A minibinder for the HPr family phosphocarrier protein

The binder covers a surface of the bacterial HPr family phosphocarrier protein formed by two helical stretches and their adjoining loops. Glycines and hydrophobic side chains make up much of this patch, which also carries a histidine and two arginines. All structures and outcomes here are computational predictions, judged at the binding interface, and none has been measured.

Target sequence: MREITYVLKAPMGLHGRPAGLLAGAAGKYKCAIEVGSPAKMVNAKRVIGVMALTLKQGNEVTMTFDGDDEEAAAAFFADFLEKNV

Starting design (93 residues): SLLSPEERERERRERWEEERELAKELIREVLEQYLEENPDSPNAQREERRMPERAFRRLFGGGEEDPDEVQNRAIIRLYDLYKRDKAAAAARQ

Backbone model:
Amino acid sequence: MREITYVLKAPMGLHGRPAGLLAGAAGKYKCAIEVGSPAKMVNAKRVIGVMALTLKQGNEVTMTFDGDDEEAAAAFFADFLEKNV
Amino acid sequence: SLLSPEERERERRERWEEERELAKELIREVLEQYLEENPDSPNAQREERRMPERAFRRLFGGGEEDPDEVQNRAIIRLYDLYKRDKAAAAARQ
Repeated sequence: MREITYVLKAPMGLHGRPAGLLAGAAGKYKCAIEVGSPAKMVNAKRVIGVMALTLKQGNEVTMTFDGDDEEAAAAFFADFLEKNV
Repeated sequence: SLLSPEERERERRERWEEERELAKELIREVLEQYLEENPDSPNAQREERRMPERAFRRLFGGGEEDPDEVQNRAIIRLYDLYKRDKAAAAARQ
């Protein structure tokens, strides 16, 4: 299992198009991917759940990756978060 | 280093194709999840028939709006409808 954290910089936080992009990209990996905060982690592949986290600019987001392609997914999302959120 | 006019045009076409496919994927995913959680919602059923077509036309119909902004509004609109459906269900509290 891999884990990454990131402090959201996007004005909308993890909502709208950024949430959709995250969920869409996550759907391309076979591993289980979760996103959220330590108190609440949700399936990153389901955009409605991601938006419902209500994570905003300045909040810390955690992503976890568990499965065969977890290393590739973690590397991709580390770059993704920095570029998109 | 510098691209020729022909190469710049090719890159623009490729970018449009990528944005088109991304828009279709994102909107379809949101609609599917909305409908999955609200299968009997008239709002979800209506948006399923409309949203891919409407977003597609805005992206490729020559509108003035930024394609990224169109996608963002479509996704937010679907989420707002989803929230209204959830709030209506919760009104029995």

The binder meets the target with its first and fourth helices. From the first, Leu22, Leu26 and Val30 lie across target Gly20, Leu21 and Val47, while Gln33, Glu36 and Glu37 gather around target Arg46. From the fourth, Asp68, Gln71 and Asn72 engage target Arg17, and Ile75, Ile76, Tyr79 and Tyr82 cover target Met12, His15, Gly16, Ile48, Met51 and Ala52. Every swap is in the binder, and each variant is built on and compared with the working design, the best one so far.

Glu48Met is flagged as probably a looser binder than the working design. Binder Glu48 sits in the second helix and has no steady contact with the target, yet with methionine there the complex cannot be placed reliably. The contacts do not explain this, and the glutamate stays.

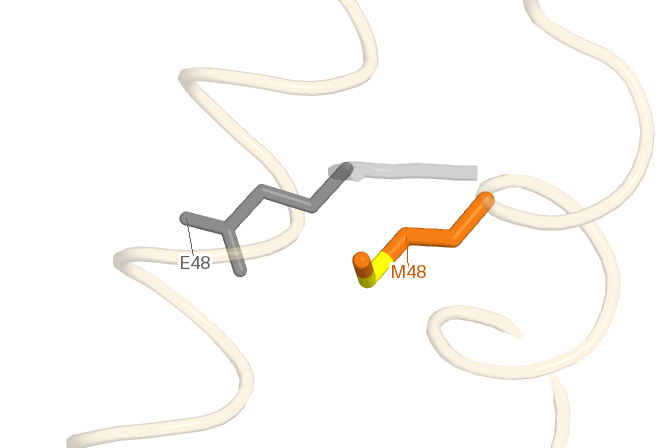
Glu48Met overlaid on the earlier pose, with no target residue near enough to draw; close-ups show old side chains in gray, new ones in orange and target residues in blue. Only one of the repeated predictions is pictured each time, with dashes for its possible hydrogen bonds; only those that persist from model to model count as bonds in the text.

For Val30Met, the computed effect on binding is negative. Binder Val30, in the first helix, rests against target Val47, and the methionine variant has no dependable docked arrangement. Both side chains are hydrophobic, so the likely issue is shape: a long methionine may not fit where a compact valine does. Valine is kept.

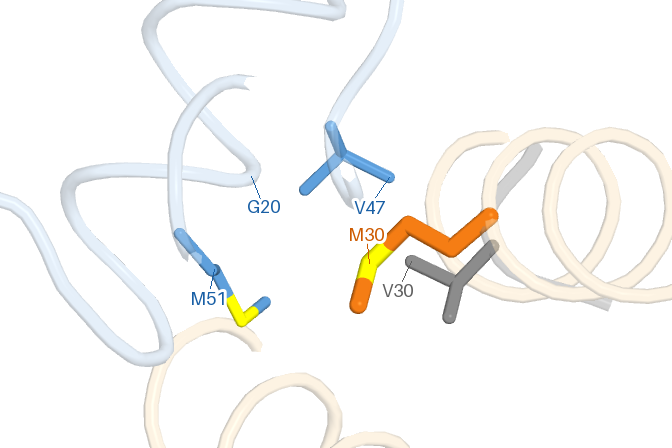
Val30Met overlaid on the earlier pose, with target Gly20, Val47 and Met51.

When Trp16Phe is modeled, the complex is stabilized. Neither aromatic ring holds a steady contact with the target from this spot in the first helix. Any benefit is presumably indirect, perhaps through the binder's own packing. The swap joins the working design.

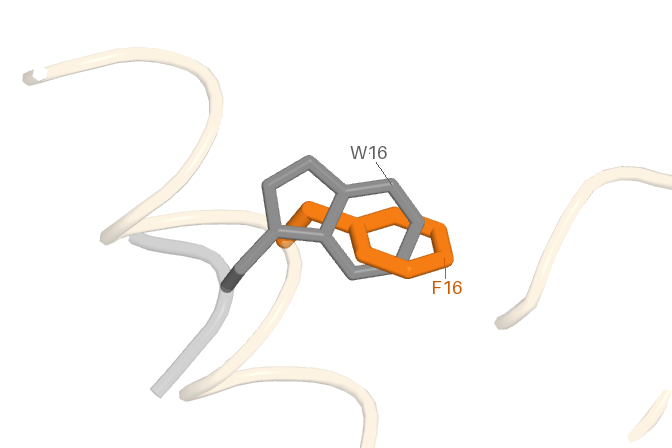
Trp16Phe, with no target residue within drawing range.

With Asp68Asn + Tyr79Gly, predicted binding comes out weaker than for the working design. In the fourth helix, Asp68 forms a salt bridge with target Arg17, and Tyr79 lies against target His15, Ile48 and Met51. The variant gives up the negative charge and the whole aromatic side chain, and its placement on the target becomes uncertain. Glycine also tends to loosen helices. Either swap could be responsible, and neither is kept.

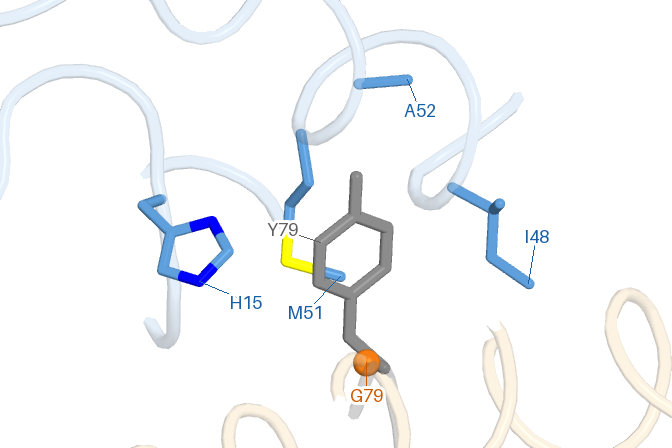
Tyr79Gly overlaid on the earlier pose, with target His15, Ile48, Met51 and Ala52.

In this model, Gln71Trp appears to leave the binder worse at binding the target. Binder Gln71 lies against target Arg17 and hydrogen-bonds to it. Tryptophan can stack on arginine, but here no trustworthy complex emerges, which suggests that there is too little room for so large a ring. The swap is dropped.

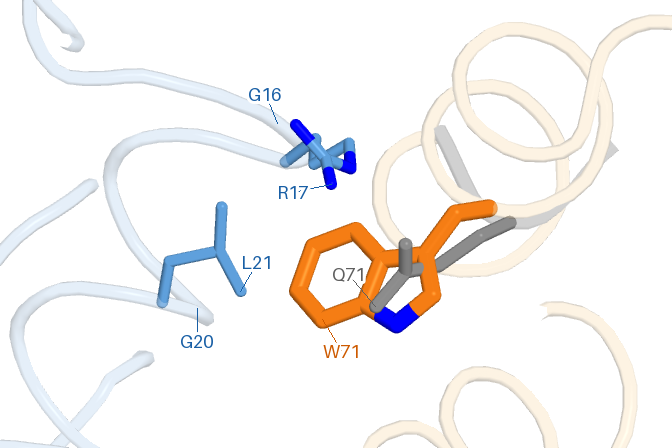
Gln71Trp beside target Gly16, Arg17, Gly20 and Leu21.

Leu26Phe + Glu37Gln is flagged as probably binding far more loosely than the working design. Binder Leu26 fits against target Gly20 and Leu21, and Glu37 makes a salt bridge with target Arg46. The variant's docking is unresolved. A rigid phenyl ring may crowd the helix surface at the glycine, and glutamine cannot balance the arginine's charge, but the two effects cannot be separated. Both swaps are discarded.

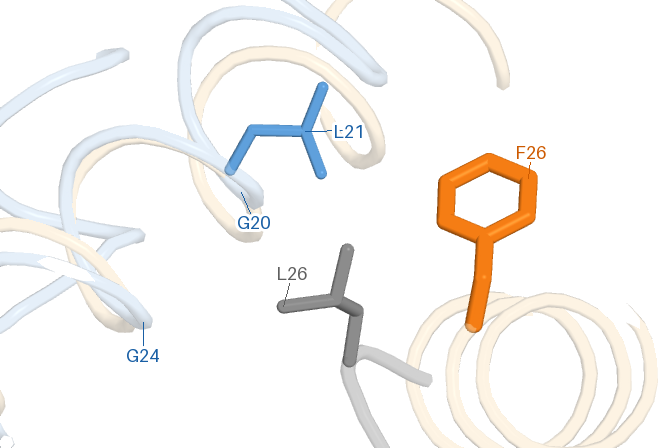
Leu26Phe overlaid on the earlier pose, with target Gly20, Leu21 and Gly24.

Computed against the working design, Glu19Asn + Asn38Ala is positive for binding. Glu19, in the first helix, has a salt bridge to target Arg17 that asparagine does not replace. Binder position 38, in a loop, has no steady target contact before or after. Elsewhere, Leu22 leaves target Leu21, Tyr79 leaves target Ile48, and Gln33 loses its hydrogen bond to the Ile48 backbone. These losses do not account for a gain, although they suggest that the Glu19 salt bridge is dispensable. Both swaps carry forward.

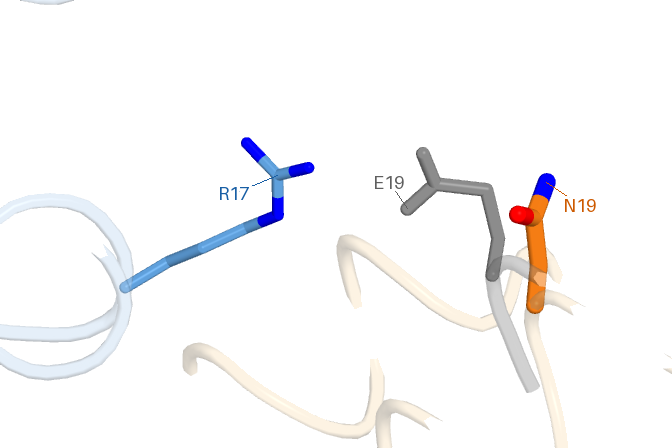
Glu19Asn and target Arg17.

When Tyr34Phe is modeled, the complex is destabilized. Binder Tyr34, in the first helix, only grazes target Ile48. Phenylalanine settles against that residue, and binder Tyr79 regains its contact with it too, so added hydrophobic contact does not ensure a better prediction. The missing hydroxyl may have a role that the target contacts do not reveal. Tyrosine stays.

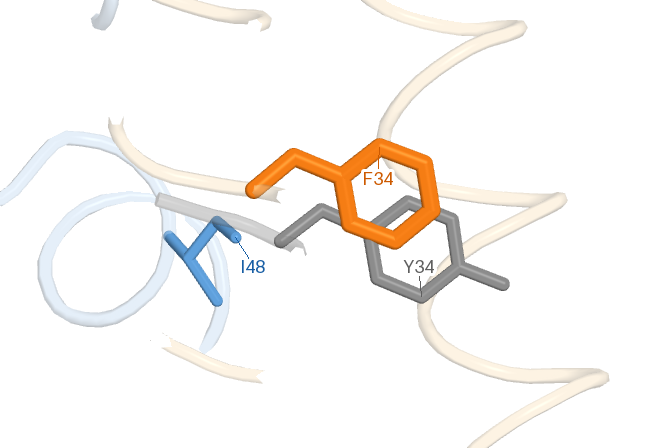
Tyr34Phe and target Ile48.

With Leu81Ile, binding is predicted to be much weaker than for the working design. Leu81 belongs to the fourth helix but makes no steady target contact, and the isoleucine variant cannot be docked with confidence. Isoleucine branches close to the backbone and suits helices less well, so it may disturb the support for nearby Tyr79 and Tyr82. Leucine is retained.

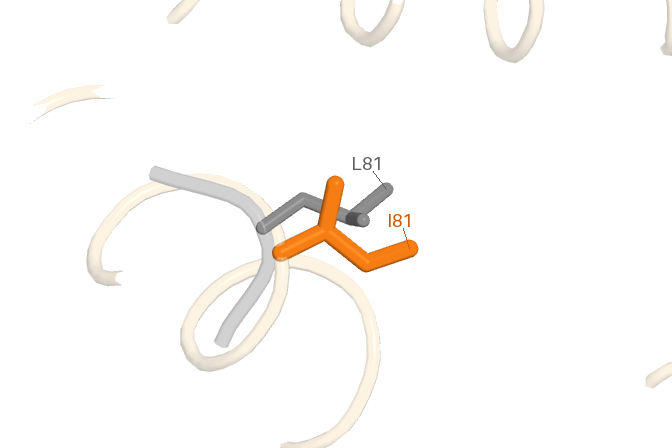
Leu81Ile, with no target residue close enough to show.

In this model, Asp80Asn + Asp85Glu appears to make the binder worse at holding the target. Both positions are in the fourth helix, without steady target contacts in either form. One swap removes a charge and the other lengthens an acidic side chain, but the interface offers no explanation. Both aspartates remain.

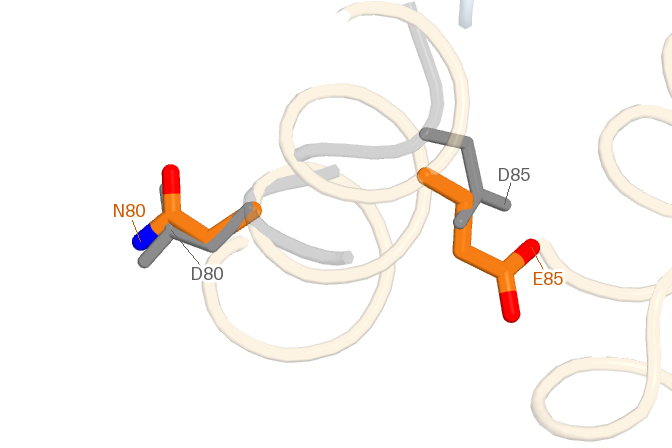
Asp80Asn + Asp85Glu, with no target residue near enough to draw.

Tyr82His is flagged as probably looser in binding than the working design. Binder Tyr82 leans on target Ile48, and histidine keeps that contact. Its smaller, more polar ring is probably a poorer cover for a hydrophobic side chain. The tyrosine is left in place.

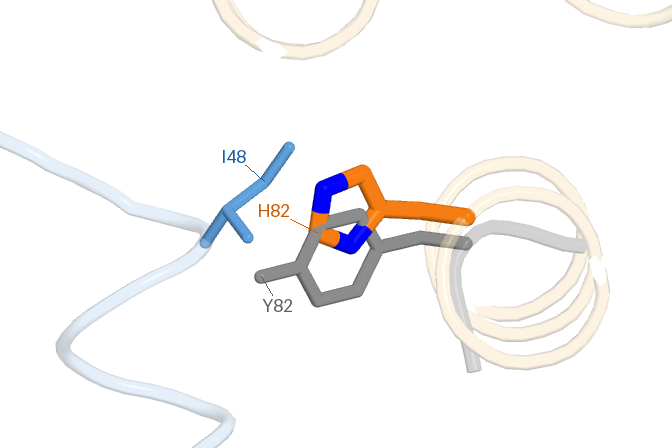
Tyr82His and target Ile48.

For Gln71Ala, the computed effect on binding is strongly positive. Alanine gives up the hydrogen bond to target Arg17 but still touches that residue, and binder Leu22 returns to target Leu21. Taken with the tryptophan result, this suggests that space matters more at position 71 than the hydrogen bond does. A small, helix-favoring side chain may let the arginine settle against binder Asp68 and Asn72. Ala71 enters the working design.

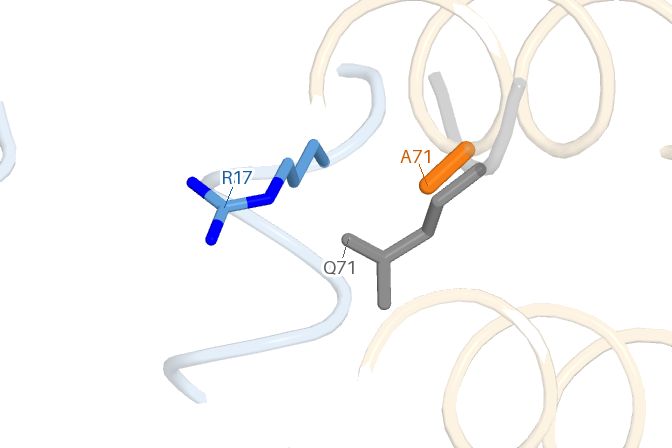
Gln71Ala and target Arg17.

When Leu31Ala + Tyr34Phe is modeled, the complex is less stable than with the working design. Binder position 31, in the first helix, has no steady target contact with either side chain. Phe34 again meets target Ile48, as now does binder Glu37, while Leu22 slips off target Leu21 and Tyr79 off target Ala52. The result agrees with Tyr34Phe alone and says little about Leu31Ala. This pair is set aside.

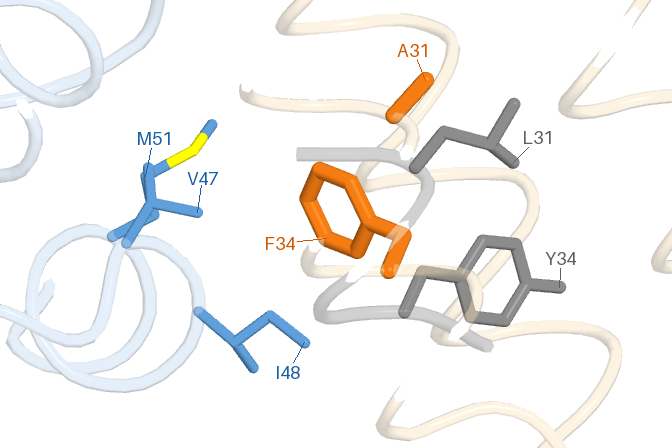
Leu31Ala + Tyr34Phe, with target Val47, Ile48 and Met51.

With Leu31Ala + Met51Glu, predicted binding comes out stronger than for the working design. The swapped methionine is the binder's own loop residue, distinct from target Met51. Neither position contacts the target steadily before or after, but binder Glu37 gains a contact with target Ile48. That contact appears in both variants containing Ala31, hinting that the smaller residue lets the first helix shift. Neither swap is tested alone, so the gain belongs to the pair, and both are adopted.

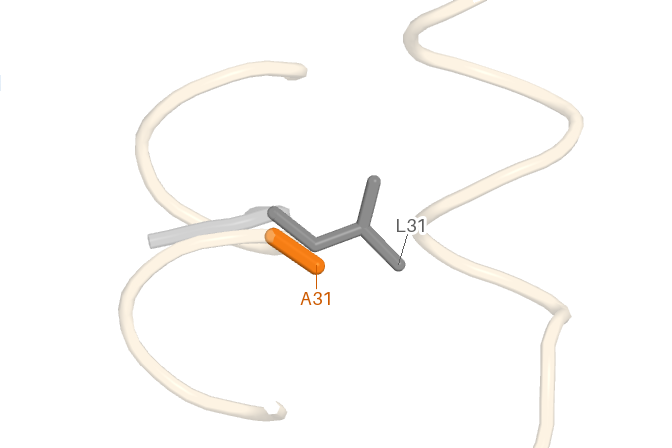
Leu31Ala, with no target residue within drawing range.

In this model, Tyr34Ile + Ile75Leu appears to leave the binder far worse at binding the target. Binder Tyr34 is on the fringe of target Ile48, while Ile75 sits against target Gly16 and Met51. No reliable arrangement is found for the variant. Leucine's different branching may spoil a close fit over the glycine, or the loss of the tyrosine may be the cause. Neither swap goes forward.

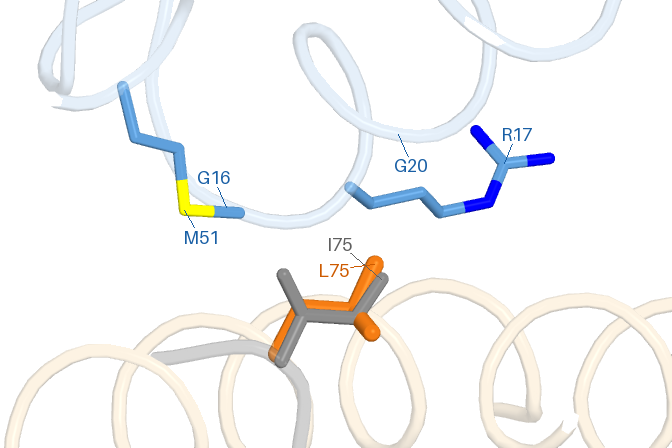
Ile75Leu with target Gly16, Arg17, Gly20 and Met51.

Leu22Trp + Tyr82Leu is flagged as probably a much looser binder than the working design. Binder Leu22 touches target Leu21 and Tyr82 touches target Ile48, and with both replaced the binder's position is uncertain. Tryptophan may be too bulky at the first site, and leucine may cover less than a tyrosine ring at the second. Their shares are unknown, and both are rejected.

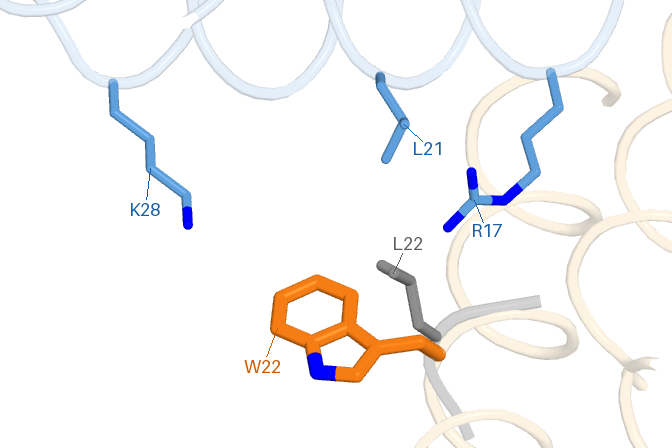
Leu22Trp overlaid on the earlier pose, with target Arg17, Leu21 and Lys28.

The best design overall carries Trp16Phe + Glu19Asn + Leu31Ala + Asn38Ala + Met51Glu + Gln71Ala. It is predicted to bind far better than the starting design, and its interface is modeled with confidence.

Final design: SLLSPEERERERRERFEENRELAKELIREVAEQYLEEAPDSPNAQREERREPERAFRRLFGGGEEDPDEVANRAIIRLYDLYKRDKAAAAARQ

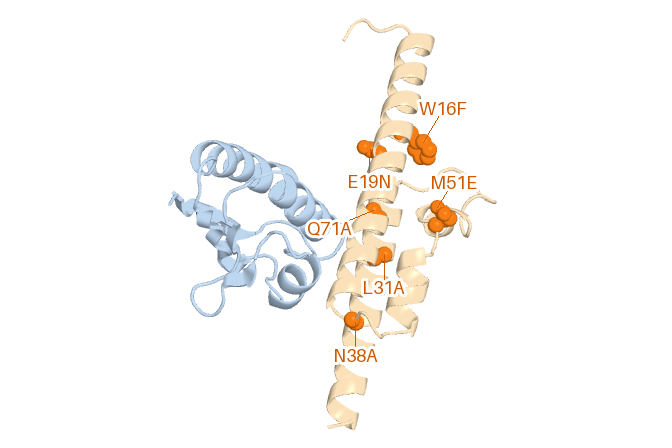
The whole final complex, with the target in pale blue, the binder in pale orange and side chains that differ from the start as orange spheres.

On this target, the predictions favor a close hydrophobic fit with acidic partners for the arginines. Target Arg17 is best served by binder Asp68 for a salt bridge, Asn72 for a backbone hydrogen bond, and a small residue at 71, the site of the largest predicted gain. Target Arg46 pairs with binder Glu36 and Glu37, while Gln33 hydrogen-bonds to the backbone of target Lys45 and Val47. Between them, the favored side chains are aliphatic: Leu22 and Leu26 over target Gly20 and Leu21, Val30 on target Val47, and Ile75 and Ile76 around target His15, Gly16 and Met51. Binder Tyr79 spreads a ring across target His15, Ile48, Met51 and Ala52, and Tyr82 adds cover on Ile48. The evidence for binder positions 22, 26, 37, 68, 75 and 79 comes from contacts and paired swaps, and positions 33, 36, 72 and 76 are never varied.

The predictions argue against extra bulk at binder positions 30 and 71, histidine at 82, removing the Tyr34 hydroxyl, and possibly neutralizing the acids that face the arginines in the final design. They also favor keeping binder Glu48 and Leu81, since residues with no steady target contact can still shift predicted binding.